Q: What is the target, and where is the site?

A: It is a Paenibacillus protein containing an HNH endonuclease signature motif. The site takes in a strand near its N-terminus, nearby loops and a helical patch. All structures and outcomes here are computed, with predicted complexes judged at the interface, and none is measured.

Q: The starting binder is an 88-residue minibinder, and these are the sequences.

Target: MTYFKYVDSLSGLVNYEPSSTTWKKVPNPTPWDSSKDRGAYITYYINTYGNPGWDWASYDIHHIKPREYGGGNEKSNLIPVPRSIHQQLITAWWNSYNKG

Starting binder: QEYVTAPLGRGARLLLLVRSRRARRRRRHIDAFFMYEVGGEPYLRSVPADLRNAAPLRRLARELVAELGIEDVDIEARVDEALRRAAR

Structure prediction before any mutation:
């Protein structure tokens, strides 16, 4: 299964696949509030990169290193992704990663 | 669902995914993606799905072609043809 490196044009962040090191799930993933933390991120994004003008309801805030593998909420680990790309390409790939 | 693929050169492609429509004025729901390679690695960008305003799509297409160094392509004609096919 191919992992397409999704590029966010405004921030320049790239959703790279994991490096050669195999990541393992962590017992206590960093919390993420889908309302409060998402809202704060969107405000940060607009203030930093400008208002992209898209419908945020059709976008997910993706953790480049997923929380269940130890990824944090730092801005360099967060990227807005269209929901269809997130679900069909990114999440699908992670569902097969290290199924343990 | 229907899709239209338009080659841009050097393996880069524009993909328009035509979604089913309930909206009057009709084929307004299209997802646009640019699939391309840098150093043999696959990359993906997208633009908002709105055929009423294709300026963001055209802008990104021009930027990508320039970024990839693709020459001898009429990018506007390629985008126009893809949009026409997607509107059918």
């Amino acid at each position: 299964m191919t992992y397409f490196k999704y590029v966010d044009s405004l921030s320049g962040l790239v959703n790279y696949e994991p490096s050669s090191t195999t990541w393992k799930k962590v017992p206590n993933p960093t919390p993420w509030d889908s309302s409060k933390d998402r809202g704060a991120y969107i405000t940060y994004y607009i203030n930093t990169y400008g208002n992209p003008g898209w419908d945020w309801a059709s976008y997910d805030i993706h953790h480049i290193k997923p929380r269940e593998y130890g990824g944090g909420n730092e801005k360099s680990n967060l990227i807005p992704v269209p929901r269809s790309i997130h679900q069909q390409l990114i999440t699908a790939w992670w569902n097969s990663y290290n199924k343990g | 669902q229907e899709y239209v693929t338009a080659p841009l050169g050097r393996g880069a492609r524009l993909l328009l995914l035509v979604r089913s429509r309930r909206a009057r004025r009709r084929r307004r729901h299209i997802d646009a993606f640019f699939m391309y390679e840098v150093g043999g690695e696959p990359y993906l960008r997208s633009v908002p799905a709105d055929l009423r305003n294709a300026a963001p799509l055209r802008r990104l297409a021009r930027e990508l072609v320039a970024e990839l160094g693709i020459e001898d392509v009429d990018i506007e004609a390629r985008v126009d043809e893809a949009l026409r096919r997607a509107a059918r």

How do they meet?

A: The binder's fourth strand pairs with the target strand, through backbone hydrogen bonds from binder P42 and L44 to target K5 and V7. Each variant is built on, and compared with, the best design so far, the incumbent.

Q: The first variant combines D31→N, M35→K, Y36→E and L60→Q. Binder M35 packs against target F4, while D31, Y36 and L60 graze target S84, V7 and S9, respectively. These edits would impair recognition. True?

A: True, predicted recognition is far worse, with no reliable pose. Placing a charge beside F4 may be costly, but the four edits cannot be separated.

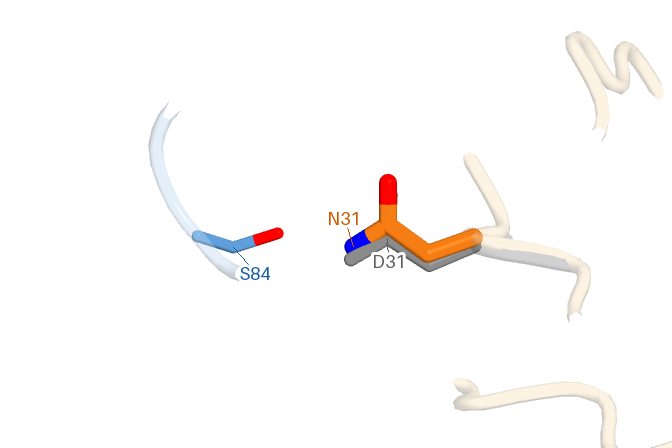
D31→N is overlaid on the earlier pose near target S84, with the old side chain gray, the new one orange and target residues blue. These views use one predicted model apiece and draw its polar contacts as dashes; the text follows the consensus of the predictions, so the two can differ.

Q: Binder P48, in the fourth strand, rests on target W54. Does P48→Q make the binder stick better?

A: Yes, predicted binding improves, and this becomes the incumbent. Glutamine keeps the W54 contact, reaches target Y59, and hydrogen-bonds to target S58 and the D55 backbone. Its amide probably helps by making bonds that proline's ring cannot.

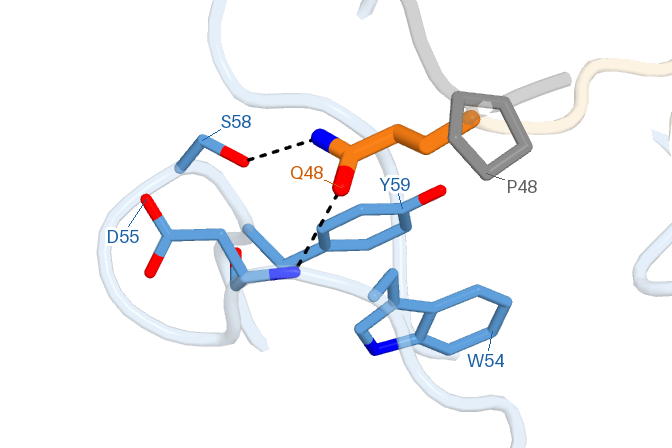
P48→Q is shown with target W54, D55, S58 and Y59.

Q: In the same strand, S46 hydrogen-bonds to target Y6. Would S46→K be a stronger or weaker candidate?

A: Much weaker, the predictions suggest, and no convincing pose emerges. A long, charged side chain may not fit where serine does.

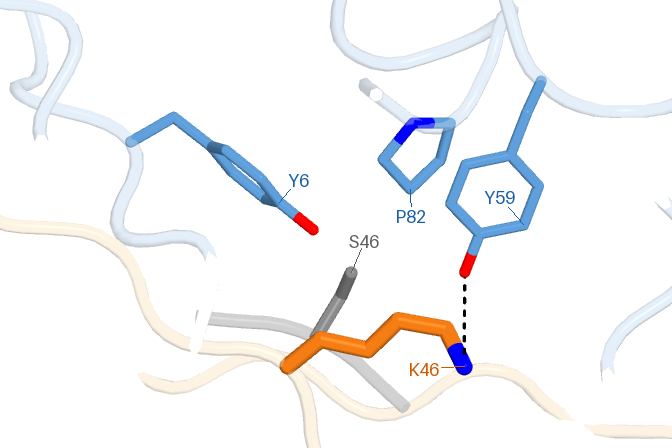
S46→K is shown with target Y6, Y59 and P82.

Q: Comment on H29→L, M35→F, L44→V and I70→L together. Binder H29 and I70 have no steady target contact, M35 touches target F4, and L44 packs on target F4, Y6 and I85.

A: They favour predicted binding, and all four carry forward. F35, in the third strand, covers target F4 and L89. V44 keeps the strand pairing but loses I85, L29 brushes target D55, and L70 stays off the interface. Binder R21 and R45 gain hydrogen bonds to target S58 and S9, respectively, while Q48 loses Y59. The larger nonpolar cover may help, though this variant alone cannot assign credit.

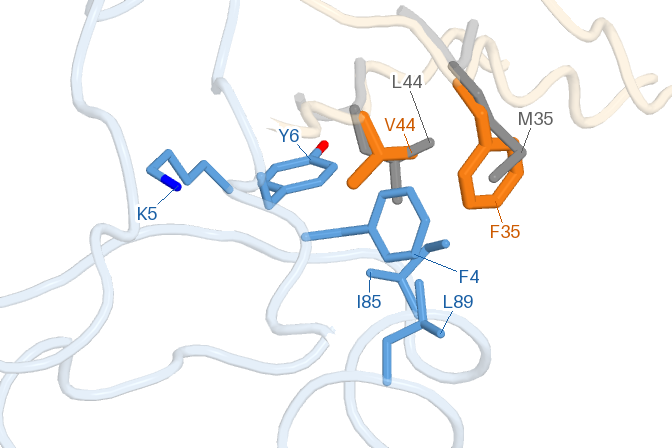
L44→V and M35→F are shown with target F4, K5, Y6, I85 and L89.

Q: Binder F35 now sits against target F4 and L89. Reverting it, F35→M, would impair recognition. True?

A: True, in the model. Methionine keeps F4 but misses L89. Binder V44 also loses F4, and R21 loses target D55 and S58, although R19 picks up a salt bridge to D55. This isolates a benefit of phenylalanine, whose ring probably fills the hydrophobic patch better.

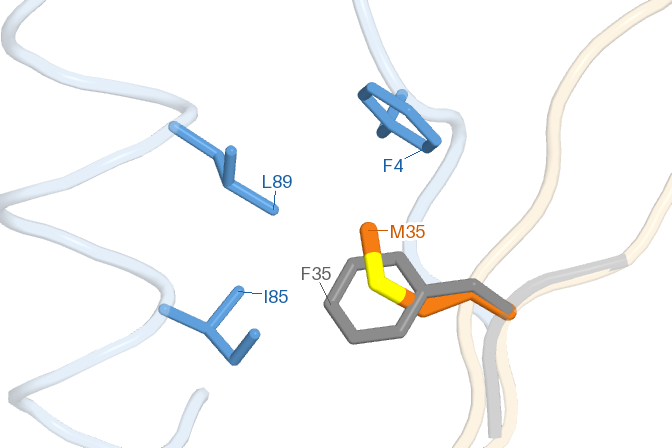
F35→M is shown with target F4, I85 and L89.

Q: Binder R45 lies against target V7 and hydrogen-bonds to S9. Does R45→F improve binding?

A: No, predicted binding worsens. The ring still touches V7 but cannot make the S9 bond. Arginine seems to suit both neighbours, with its nonpolar stem and polar tip.

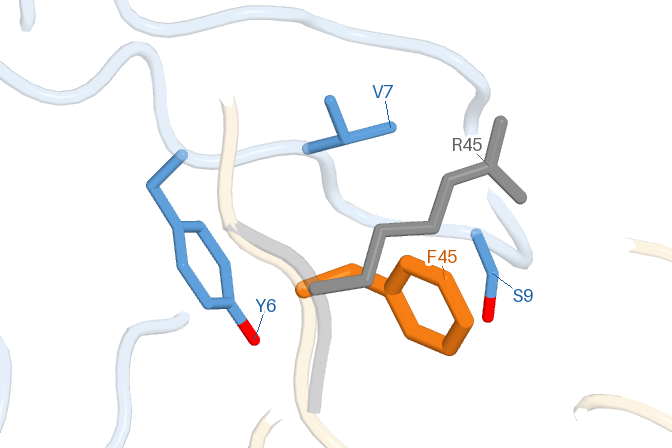
R45→F is shown with target Y6, V7 and S9.

Q: Binder V44 packs on target F4 and Y6. Is V44→L a stronger or weaker candidate?

A: Neither; it is predicted to be about equivalent, so valine stays. Leucine regains target I85 and keeps the backbone bonds. Either aliphatic residue apparently serves, and an extra contact need not bring a gain.

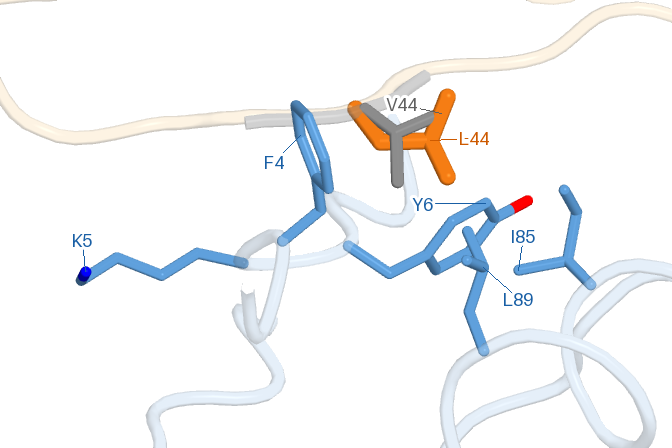
V44→L is shown with target F4, K5, Y6, I85 and L89.

Q: Comment on L29→H, P42→K, Y43→W and R45→I. Binder L29 grazes target D55, P42 packs on target T2 and F4, Y43 on K5 and V7, and R45 meets V7 and S9.

A: Together they strongly disfavour predicted binding. K42 keeps proline's contacts and W43 adds target V14, while H29 leaves D55. I45 touches S9 without a hydrogen bond, and binder R21 loses its bond to target S58. Those lost bonds may matter, but the contacts do not fully explain so large a drop.

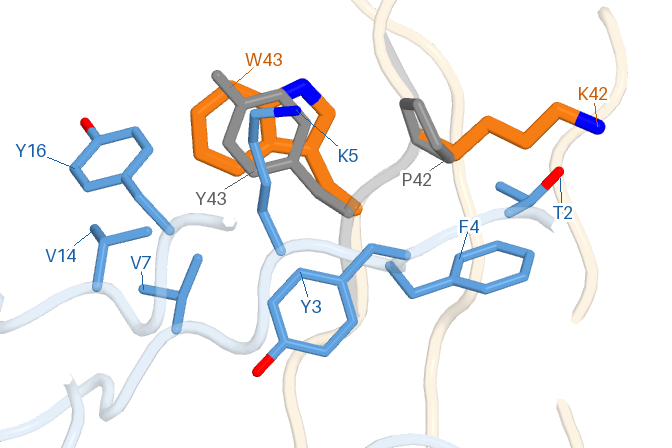
Y43→W and P42→K are shown with target T2, F4, K5, V7 and V14.

Q: Take R27→H, Y36→T, S46→T and Q48→K. Binder R27 and Y36 skim target G53 and V7, S46 bonds to target Y6, and Q48 engages W54, D55 and S58. Recognition would suffer. True?

A: True, it is predicted to suffer badly, with no trustworthy pose. Two hydrogen-bonding residues change at once, a plausible cause, though no edit is isolated.

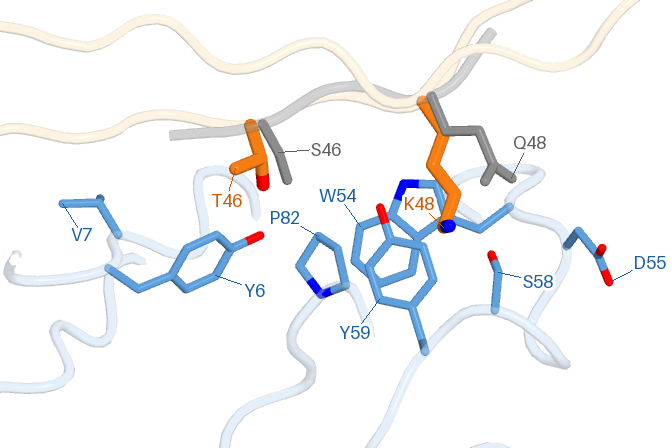
Q48→K and S46→T are overlaid on the earlier pose near target Y6, W54, D55 and S58.

Q: Binder A23 brushes target D55, while P42, Y43 and V44 line the target strand from T2 to V7. Do A23→S, P42→S, Y43→E and V44→L make it stick better?

A: No, predicted binding is far worse, and the model finds no dependable arrangement. V44→L is neutral alone, so suspicion falls on the others, perhaps the loss of nonpolar packing at 42 and 43.

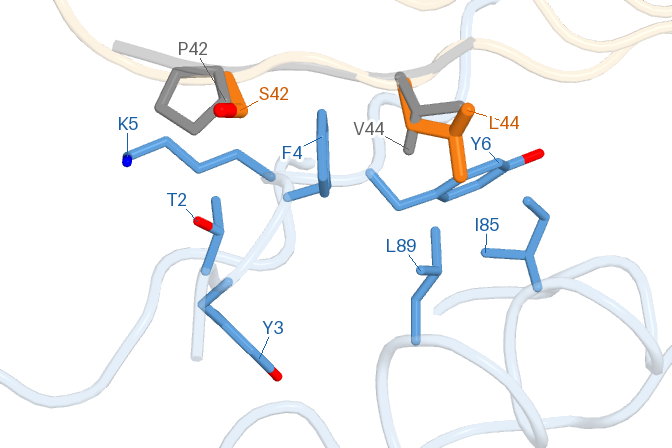
V44→L and P42→S are overlaid on the earlier pose near target T2, F4, K5, Y6 and I85.

Q: Back at S46, the hydrogen-bond partner of target Y6: is S46→I stronger or weaker?

A: Much weaker, by prediction. Isoleucine packs on target Y6 and P82 but cannot make the bond. Binder F33 loses P82, and R21 loses target D55 and S58. Since lysine also fares poorly, this position probably needs a small polar residue.

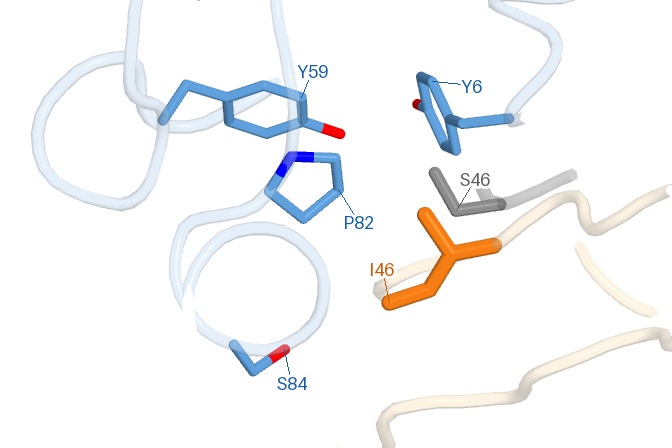
S46→I is shown with target Y6, Y59, P82 and S84.

Q: Binder Y43 lies across target K5 and V7. Comment on Y43→I.

A: It strongly disfavours predicted binding. Isoleucine holds only V7, and binder R21 again loses both partners. Tyrosine's flat ring probably spans the two target side chains better.

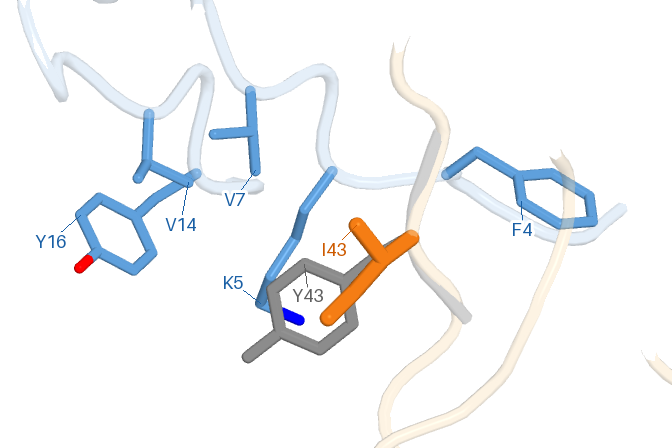
Y43→I is shown with target F4, K5, V7, V14 and Y16.

Q: In the third strand, F33 packs on target P82 and I85. F33→K would impair recognition. True?

A: True, and severely in the prediction, which yields no credible pose. Lysine likely brings an unpaired charge onto a nonpolar surface.

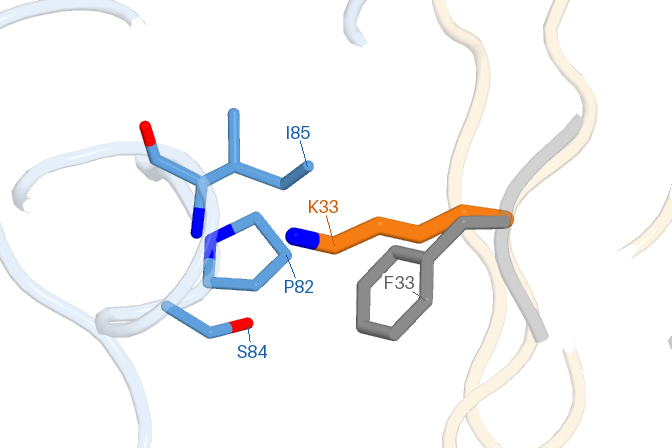
F33→K is overlaid on the earlier pose near target P82, S84 and I85.

Q: Binder P7, in the first strand, has no steady contact with the target. Does P7→N improve binding?

A: Yes, predicted binding improves, making this the incumbent. N7 has no steady contact either, though binder S46 now packs on target Y6 as well as bonding to it. Removing proline may relax the binder's sheet, but the contacts do not establish the cause.

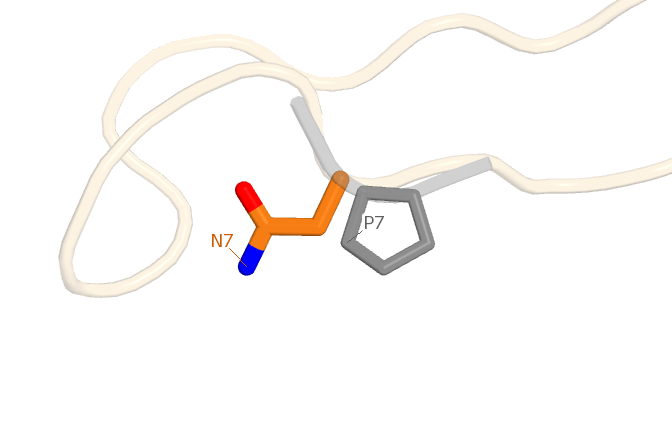
P7→N is shown, with no target residue near enough to draw.

Q: Binder R21, in the second strand, forms a salt bridge with target D55 and a hydrogen bond with S58. Is R21→K stronger or weaker?

A: Weaker, the model suggests. Lysine keeps the charge but makes no lasting contact. Arginine's longer reach and broad guanidinium group probably let it hold both partners.

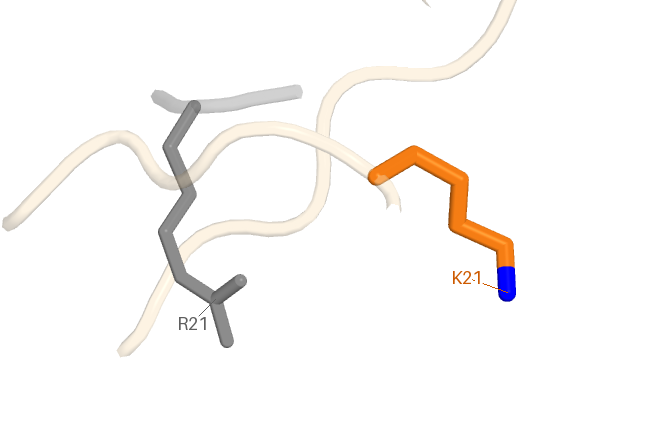
R21→K is shown with the old binder overlaid on the new pose and no target residue near enough to draw.

Q: Comment on Y3→F, R21→K, P42→E and Y43→I. Binder Y3, in a loop, hydrogen-bonds to target S84. R21 holds target D55 and S58, P42 touches T2 and F4, and Y43 covers K5 and V7.

A: They disfavour predicted binding. F3, lacking the hydroxyl, only grazes S84. K21 bonds to S58 without the salt bridge, E42 keeps proline's contacts, and I43 touches just K5. The drop is smaller than for Y43→I alone in the previous incumbent, so the effects do not seem simply additive.

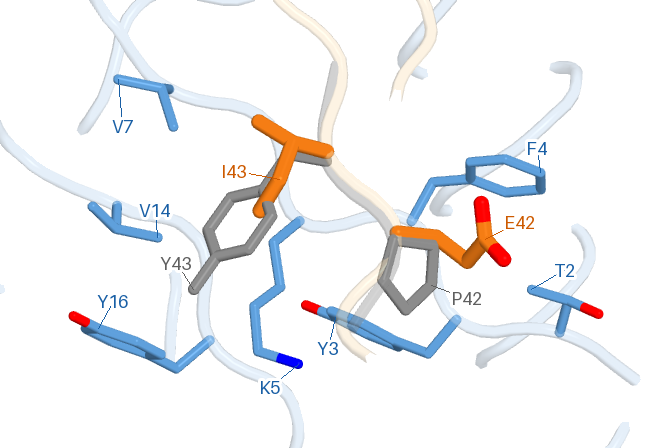
P42→E and Y43→I are shown with target T2, F4, K5 and V7.

Q: Binder Q48 rests on target W54 and bonds to S58 and the D55 backbone. Q48→K would impair recognition. True?

A: True, predicted recognition falls sharply, leaving no reliable pose. Even with acidic D55 nearby, lysine apparently cannot replace an amide that both donates and accepts hydrogen bonds.

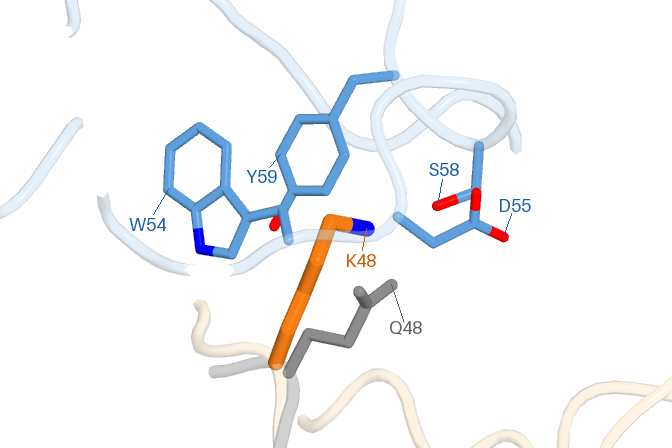
Q48→K is overlaid on the earlier pose near target W54, D55, S58 and Y59.

Q: Which design is best overall?

A: The one carrying P7→N, H29→L, M35→F, L44→V, P48→Q and I70→L. It is predicted to bind far better than the start, with a confidently modelled interface.

Final binder: QEYVTANLGRGARLLLLVRSRRARRRRRLIDAFFFYEVGGEPYVRSVQADLRNAAPLRRLARELVAELGLEDVDIEARVDEALRRAAR

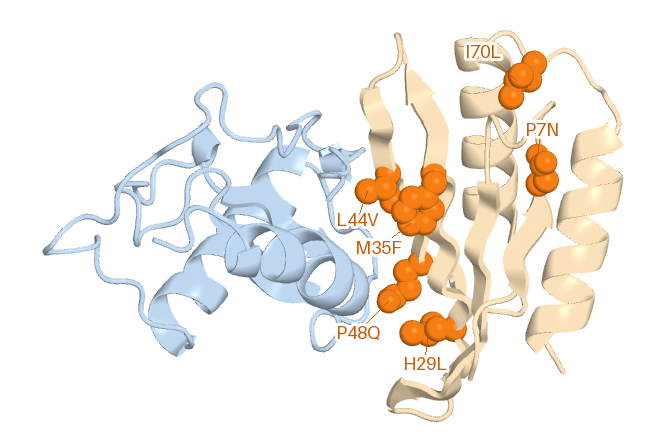
The final complex has the target in pale blue, the binder in pale orange and side chains that differ from the start as orange spheres.

Q: What does this target want from a binder?

A: The predictions favour a strand whose backbone at binder positions 42 and 44 pairs with target K5 and V7, with tyrosine at 43 and valine or leucine at 44. They favour phenylalanine at 33 against target P82 and I85, and at 35 against target F4 and L89.

Around that core, they favour specific polar partners: binder R45 for target S9, S46 for Y6, and both R21 and Q48 for D55 and S58. Away from the interface, asparagine does better than proline at binder position 7.

They argue against bulk at 46, lysine at 21, 33 or 48, isoleucine at 43, and trading the hydrogen bond at 45 for nonpolar contact.